Binder mutations against a four helix bundle protein

The target is a four helix bundle protein, and the sequence shown may be just one domain of it. The site is a mostly helical surface with some loop residues at one end. The structures and effects described here all come from modelling, and none has been checked by experiment.

Target sequence: MPFPFEKLDVYHRALSLVDEANKLSLTLKNNVPFSMLDQMNRAALSVPLNISEGCGRWGAKDHIHFFRISRGLVFELVPLIQILQKGGFINSITYQKIYGDLQAIAQMFTGLINSLERKLPVHAT

Starting minibinder, 84 residues: NKAAVERILRLTFGAIRGLVRKYQRLKEEGSDDKELAEAIANSIQKLIDLAADVLTQAKANKVDLKGLQKQLKALQAEFKKVQN

Modelled complex:
């Protein structure tokens, strides 16, 4: 049987973000300091890990807490990607792709958090 | 390469300054968006730590390592004042 978090679209999107970060880091490894690439990869990896931890044996309050942690990690990635773009290390196509993915993931976390905070069917139609 | 390292540090310092100003504005406005304030504070601290690691790794750089380290310490002190 699949784990509960495997049913969440945001979890699979977060896994894709980890892959994007790793691929980008390989492209940049000789042109950008390792500490920056390592922080990018660690922040990206922590997103799905916090989703899975929130969906463990804990209640809705813990789900919200870990979804907020995961969304905060998405926010931390934004300035790193912007520094890379402003420094000329990534082109605008790559930047827009990753930035768009970060926005989409953050919006999905916002939706999940709001839904859990209400405890009710949001759409009674 | 040394030029790329210095450019990353300069851009990182700029990002830290911008986020510290935003954090300060949120506190001055009495914003109740605690998640945004926490995310900004975490980003500032992570960027400070990043800059410190880059400076530690770039020991073979020439001139202004002491100046850059001093600038980082000043930014860290400024952030700490705004947190309190």
């Amino acid at each position: 049987m699949p784990f509960p978090f495997e049913k969440l679209d945001v979890y699979h999107r977060a896994l894709s973000l980890v892959d994007e970060a790793n691929k980008l880091s390989l492209t940049l490894k000789n042109n950008v300091p390792f500490s920056m690439l390592d922080q990018m990869n660690r922040a990206a990896l922590s997103v799905p890990l916090n989703i899975s931890e929130g969906c463990g044996r804990w209640g809705a309050k813990d789900h919200i807490h870990f979804f907020r942690i995961s969304r905060g990690l998405v926010f931390e990635l934004v300035p790193l990607i912007q520094i890379l773009q402003k420094g000329g290390f990534i082109n605008s196509i790559t930047y827009q792709k990753i930035y768009g993915d970060l926005q989409a993931i953050a919006q999905m976390f916002t939706g999940l958090i709001n839904s859990l905070e209400r405890k009710l069917p949001v759409h009674a139609t | 390469n040394k030029a790329a390292v210095e450019r990353i540090l300069r851009l990182t310092f700029g990002a830290i300054r911008g986020l510290v100003r935003k954090y300060q504005r949120l506190k001055e406005e009495g914003s109740d968006d605690k998640e945004l304030a926490e995310a900004i504070a975490n980003s500032i601290q992570k960027l400070i730590d990043l800059a410190a690691d880059v400076l530690t790794q770039a020991k073979a750089n020439k001139v202004d390592l002491k100046g850059l380290q001093k600038q980082l310490k000043a930014l860290q002190a400024e952030f700490k004042k705004v947190q309190n």

The site runs from loop residues N31, P33 and F89, past M36, P79 and I83, to F75, E76, R68 and R71. The binder meets it with its first and second helices. Below, positions belong to the binder, and residues named by letter and number belong to the target unless marked otherwise. Each design is built on and compared with the template, the best design so far, initially the starting minibinder.

Design 1. Changing T to F at position 12 and D to Q at position 53 makes computed binding fall sharply. The threonine only grazes I83, whereas the ring lies against both M36 and I83. Position 53 stays at the fringe of S35. Added nonpolar contact would ordinarily help, so the contacts leave this loss unexplained.

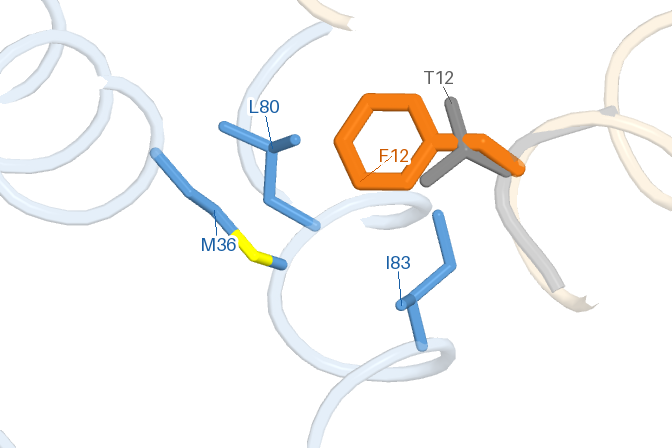
T to F at position 12 near target M36, L80 and I83, with the old side chain gray, the new one orange and target residues blue. In every panel, a dashed line is a polar contact in that particular model; the description keeps to bonds found in a majority of the models.

Design 2. With L to Y at position 50 and V to T at position 54, the binder is predicted to bind much worse. Tyrosine keeps leucine's contacts with S35 and M36, but threonine gives up valine's hold on P33 and merely brushes S35. Both mutations add a hydroxyl to a largely nonpolar patch, which may suit it poorly.

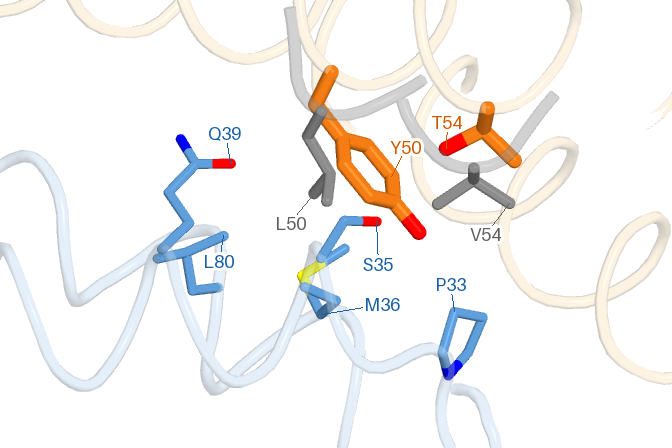
L to Y at position 50 and V to T at position 54, with target P33, S35, M36, Q39 and L80.

Design 3. K to R at position 46, together with L to R at position 47, is far inferior by the score. The model cannot place this binder reliably. In the template, the lysine forms a salt bridge with E76, and the leucine lies at the edge of Q39, P79, L80 and I83. A charge in that mostly nonpolar setting is the likelier problem.

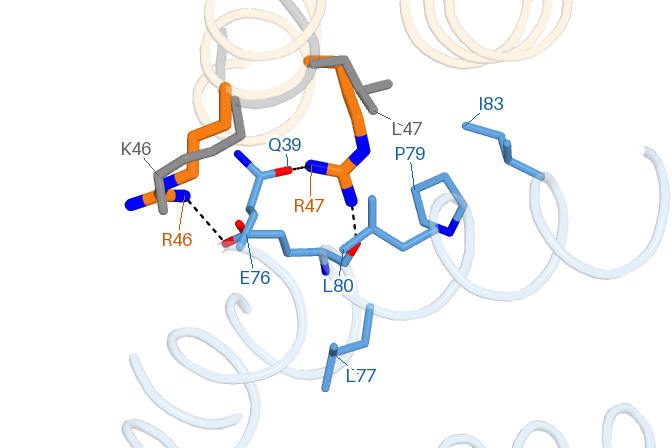
K to R at position 46 and L to R at position 47, with target Q39, E76, P79, L80 and I83.

Design 4. The mutations are L to Y at position 11 and T to L at position 12, and the modelled interaction gets much weaker. Again no dependable binding arrangement emerges. The original leucine rests on I83 and K86, with the threonine just reaching I83, so enlarging both neighbours may crowd the first helix off the target.

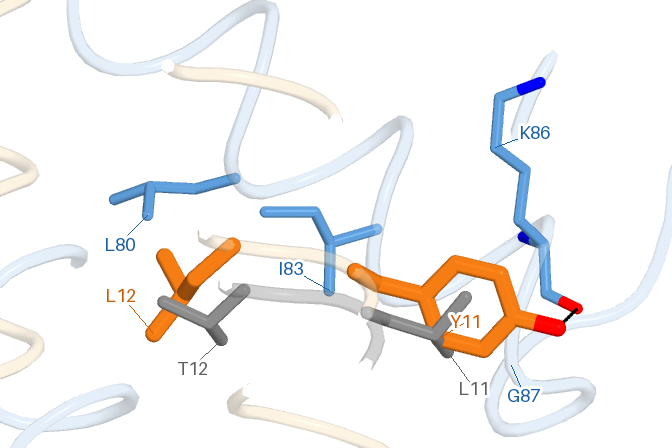
L to Y at position 11 and T to L at position 12, with target L80, I83, K86 and G87.

Design 5. Combining A to K at position 15 with L to Y at position 19 raises computed binding. Alanine reaches only I83, while lysine lies across P79, Q82 and I83 and hydrogen bonds to Q82. Its long carbon chain and polar tip appear to fit this mixed surface. Tyrosine lightly touches P79, where leucine had no lasting contact. Both mutations enter the template.

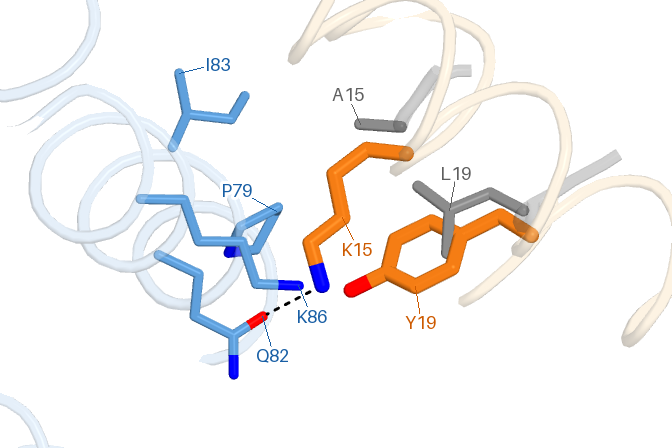
A to K at position 15 and L to Y at position 19, with target P79, Q82, I83 and K86.

Design 6. After I to V at position 8 and K to Q at position 15, the binder is predicted to bind more weakly. Valine retains P33 and F89 but loses M36. Glutamine keeps the Q82 hydrogen bond and the I83 contact but leaves P79. At F89, the binder's R7 takes over from its A4. Both shorter side chains cover less nonpolar surface, a plausible cause.

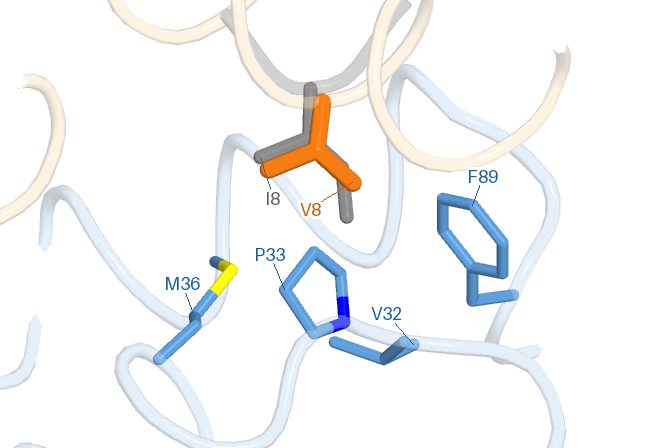
I to V at position 8, with target V32, P33, M36 and F89.

Design 7. Y to W at position 19 with E to L at position 35 weakens the modelled interaction greatly. Tryptophan sits more fully on P79, and the binder's L36 meets F75. However, glutamate's salt bridges to R68 and R71 give way to a simple leucine contact with R68. Losing the charge pairing probably outweighs the added packing.

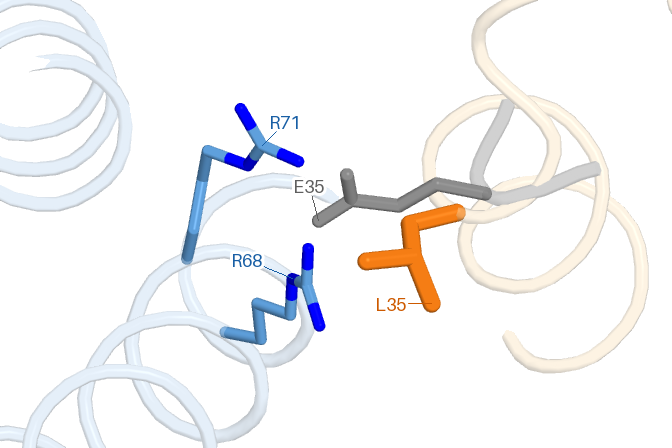
E to L at position 35, with target R68 and R71.

Design 8. A binder carrying T to K at position 12 and K to G at position 15 is predicted to bind far worse. Its placement on the target is uncertain. Glycine removes the side chain that spanned P79, Q82 and I83 and can destabilize a helix, while the new lysine brings charge near nonpolar I83. Either could be responsible.

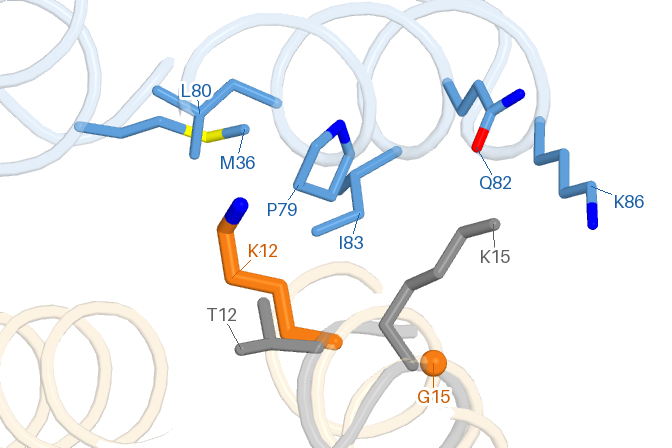
T to K at position 12 and K to G at position 15, laid onto the template's pose, with target M36, P79, Q82 and I83.

Design 9. G to E at position 14 plus V to I at position 54 is predicted to bind more tightly. Glutamate forms a salt bridge with K86 where glycine had no stable contact, and it should also favor the helix. Isoleucine keeps the P33 contact with a slightly larger nonpolar group. The binder's K15 loses its packing against Q82. Both mutations are carried forward, their separate shares unknown.

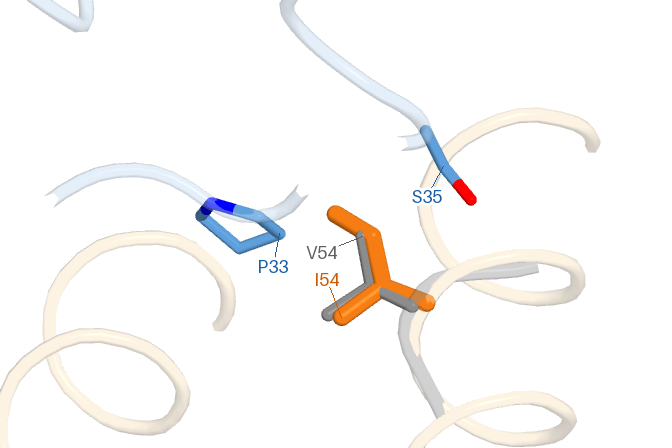
V to I at position 54, with target P33 and S35.

Design 10. With A to I at position 4 and K to L at position 46, computed binding is essentially unchanged. Isoleucine settles against F89, which alanine only skimmed along with N31. Leucine keeps lysine's contact with E76 and adds Q39, and the binder's E35 leans on R68. The extra packing brings no net benefit, so the template stays.

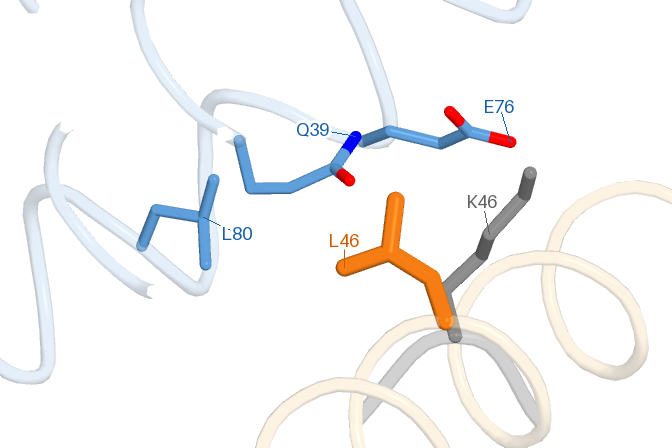
K to L at position 46, with target Q39, E76 and L80.

Design 11. Mutating L to M at position 50 and I to R at position 54 sends computed binding far down. Methionine still meets S35 and M36, and arginine still meets P33. The binder's E14 loses its K86 salt bridge and its L47 leaves P79, although its R7, D33 and E35 gain contacts with G87, R71 and R68, respectively. Like the earlier threonine, arginine may be too polar for P33.

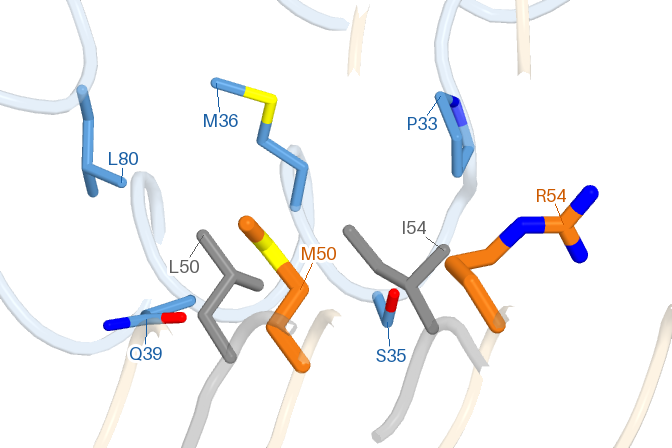
L to M at position 50 and I to R at position 54, with target P33, S35, M36, Q39 and L80.

Design 12. E to M at position 35 and L to A at position 50 give a design that is inferior by the score. Methionine rests on R68 but cannot replace the salt bridge to R71. Alanine loses M36 and hardly reaches S35 and Q39, and the binder's L47 comes off P79. New hydrogen bonds from the binder's R7 to G87 and its K46 to Q39 apparently do not compensate.

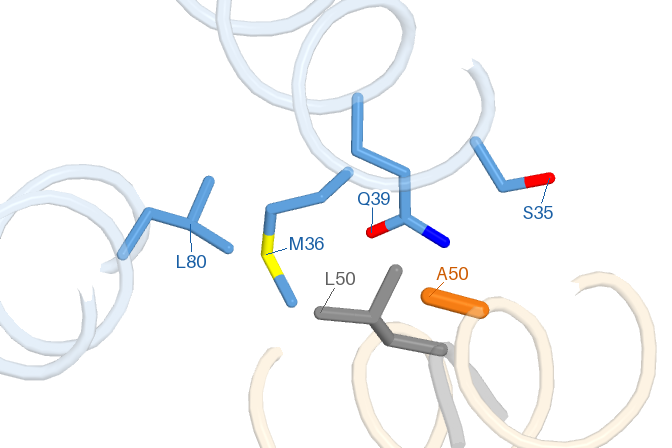
L to A at position 50, with target S35, M36, Q39 and L80.

Design 13. When L to K at position 47 accompanies L to V at position 50, the modelled interaction becomes far weaker. The contacts give little warning: lysine stays on P79, valine keeps S35 and M36 and adds Q39, and the binder's R7 and E35 gain contacts. As with arginine in design 3, a charge at position 47 may be costly to bury.

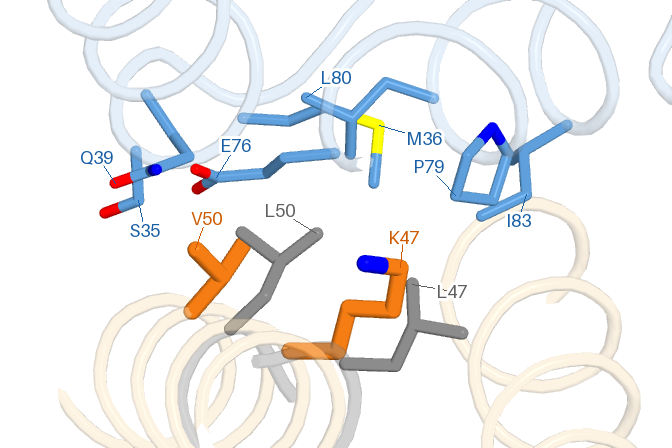
L to K at position 47 and L to V at position 50, with target S35, M36, Q39, P79, L80 and I83.

Design 14. The pairing of L to I at position 47 with D to H at position 53 is predicted to bind worse. Isoleucine touches P79 as leucine does, histidine remains marginal to S35, and the binder's K46 regains its E76 salt bridge. These contacts do not account for the decline. Leucine's shape may matter, or the aspartate, which is also lost in design 1.

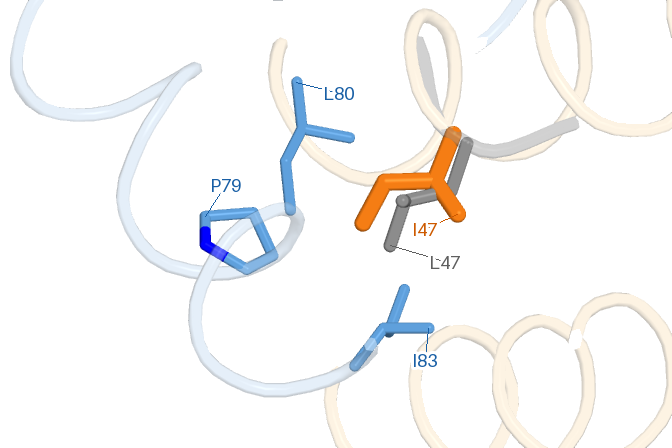
L to I at position 47, with target P79, L80 and I83.

Design 15. With A to K at position 4 and S to I at position 43, the modelled interaction gets stronger. Lysine turns alanine's glancing contacts into packing against N31 and F89, plus a hydrogen bond to N31. Isoleucine gives F75 a nonpolar partner where serine scarcely touched it. The binder's R7 also hydrogen bonds to the G87 backbone, and its K15 again lies along Q82. Both mutations join the template.

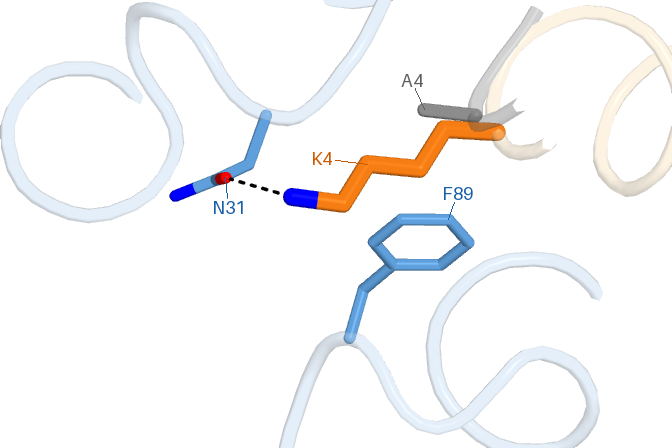
A to K at position 4, with target N31 and F89.

Design 16. Computed binding goes down with K to L at position 15 and E to W at position 35. Leucine keeps P79 and I83 but loses Q82 and its hydrogen bond. Tryptophan lies against R68 and F75 in place of the salt bridges to R68 and R71. The binder's I8 gains V32, while its E14 loses K86 and its Y19 loses P79. Nonpolar bulk seems a poor substitute for these polar interactions.

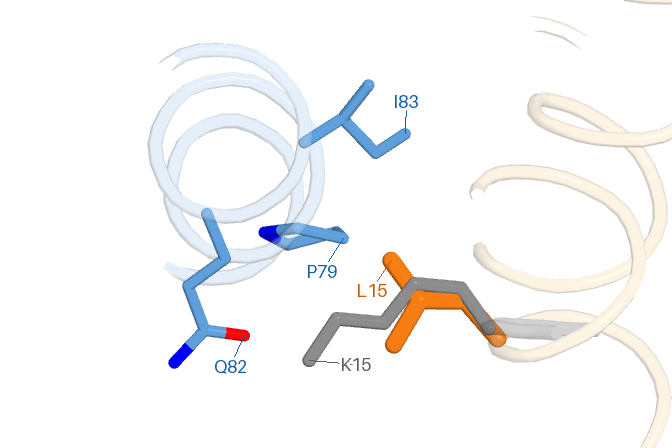
K to L at position 15, with target P79, Q82 and I83.

Design 17. R to L at position 7 and E to Y at position 14 leave the design about level by the score. Leucine preserves the packing on G87 and F89 without arginine's backbone hydrogen bond, and tyrosine only brushes K86 instead of forming a salt bridge. Neither polar interaction appears essential here. The template is kept.

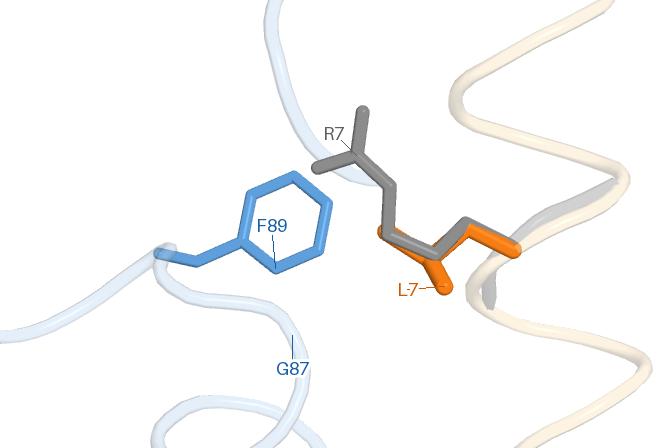
R to L at position 7, with target G87 and F89.

Design 18. Introducing L to Y at position 11 and I to L at position 43 yields a binder predicted to bind more weakly. Tyrosine adds G87 to the I83 and K86 contacts, and the binder's T12 moves onto I83. Leucine at position 43, though, meets E76 instead of F75, trading an aromatic partner for a charged one. That may explain the loss, but tyrosine at position 11 also features in design 4.

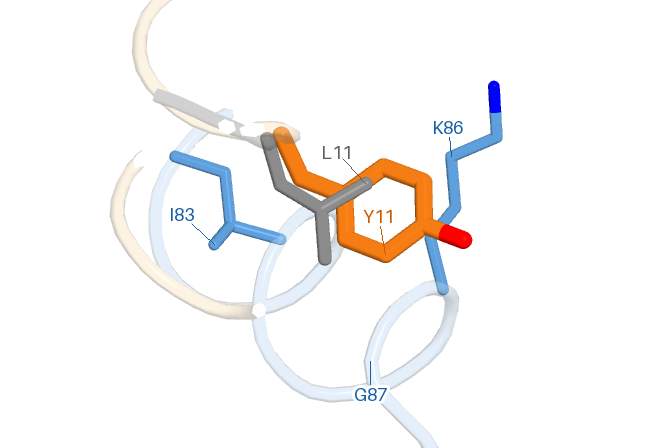
L to Y at position 11, with target I83, K86 and G87.

Design 19. Y to N at position 19 with A to G at position 39 is predicted to bind about equally well. Asparagine gives up tyrosine's contact with P79, and glycine loses alanine's faint touch on F75. Both contacts seem dispensable, which suggests that the lysine matters more than the tyrosine in design 5. The template is unchanged.

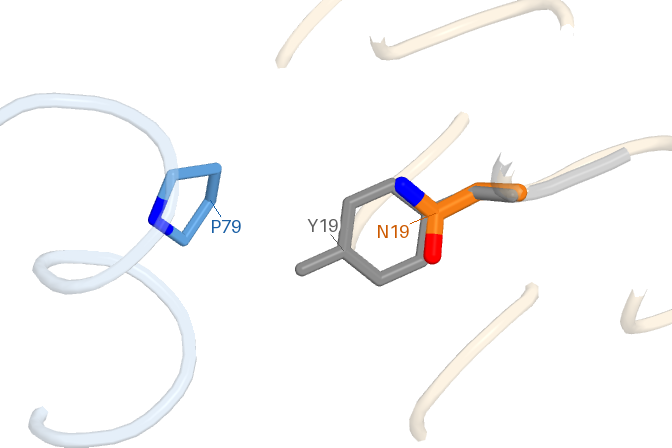
Y to N at position 19, with target P79.

The best design overall is design 15, which is predicted to bind far better than the starting minibinder and has a confidently modelled interface. It combines the mutations of designs 5, 9 and 15.

Final sequence: NKAKVERILRLTFEKIRGYVRKYQRLKEEGSDDKELAEAIANIIQKLIDLAADILTQAKANKVDLKGLQKQLKALQAEFKKVQN

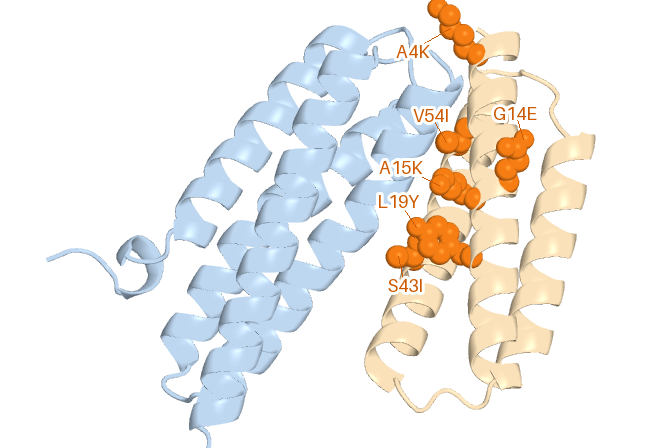
The final complex, with the target pale blue, the binder pale orange and the side chains that differ from the start as orange spheres.

The predictions favor a nonpolar core flanked by polar partners, although every mutation comes in a pair and single-position preferences remain inferences. The core uses isoleucine at position 8 against P33, M36 and F89, leucine at 11 on I83 and K86, isoleucine at 43 on F75, leucine at 47 on P79, leucine at 50 on S35 and M36, and isoleucine at 54 on P33. Around it, the model favors lysines at positions 4 and 15, which pack while hydrogen bonding to N31 and Q82, and glutamate at 35 facing R68 and R71. Positions 7, 14, 19, 39 and 46 look more tolerant.

The predictions argue against larger residues at positions 11 and 12, positive charge at 47, polar residues at 54, and nonpolar replacements at 35. Every design that replaces the lysine at 15, the leucine at 50 or the aspartate at 53 also loses computed binding. Extra contact alone is a poor guide on this target, where the match in shape and chemistry appears to count for more.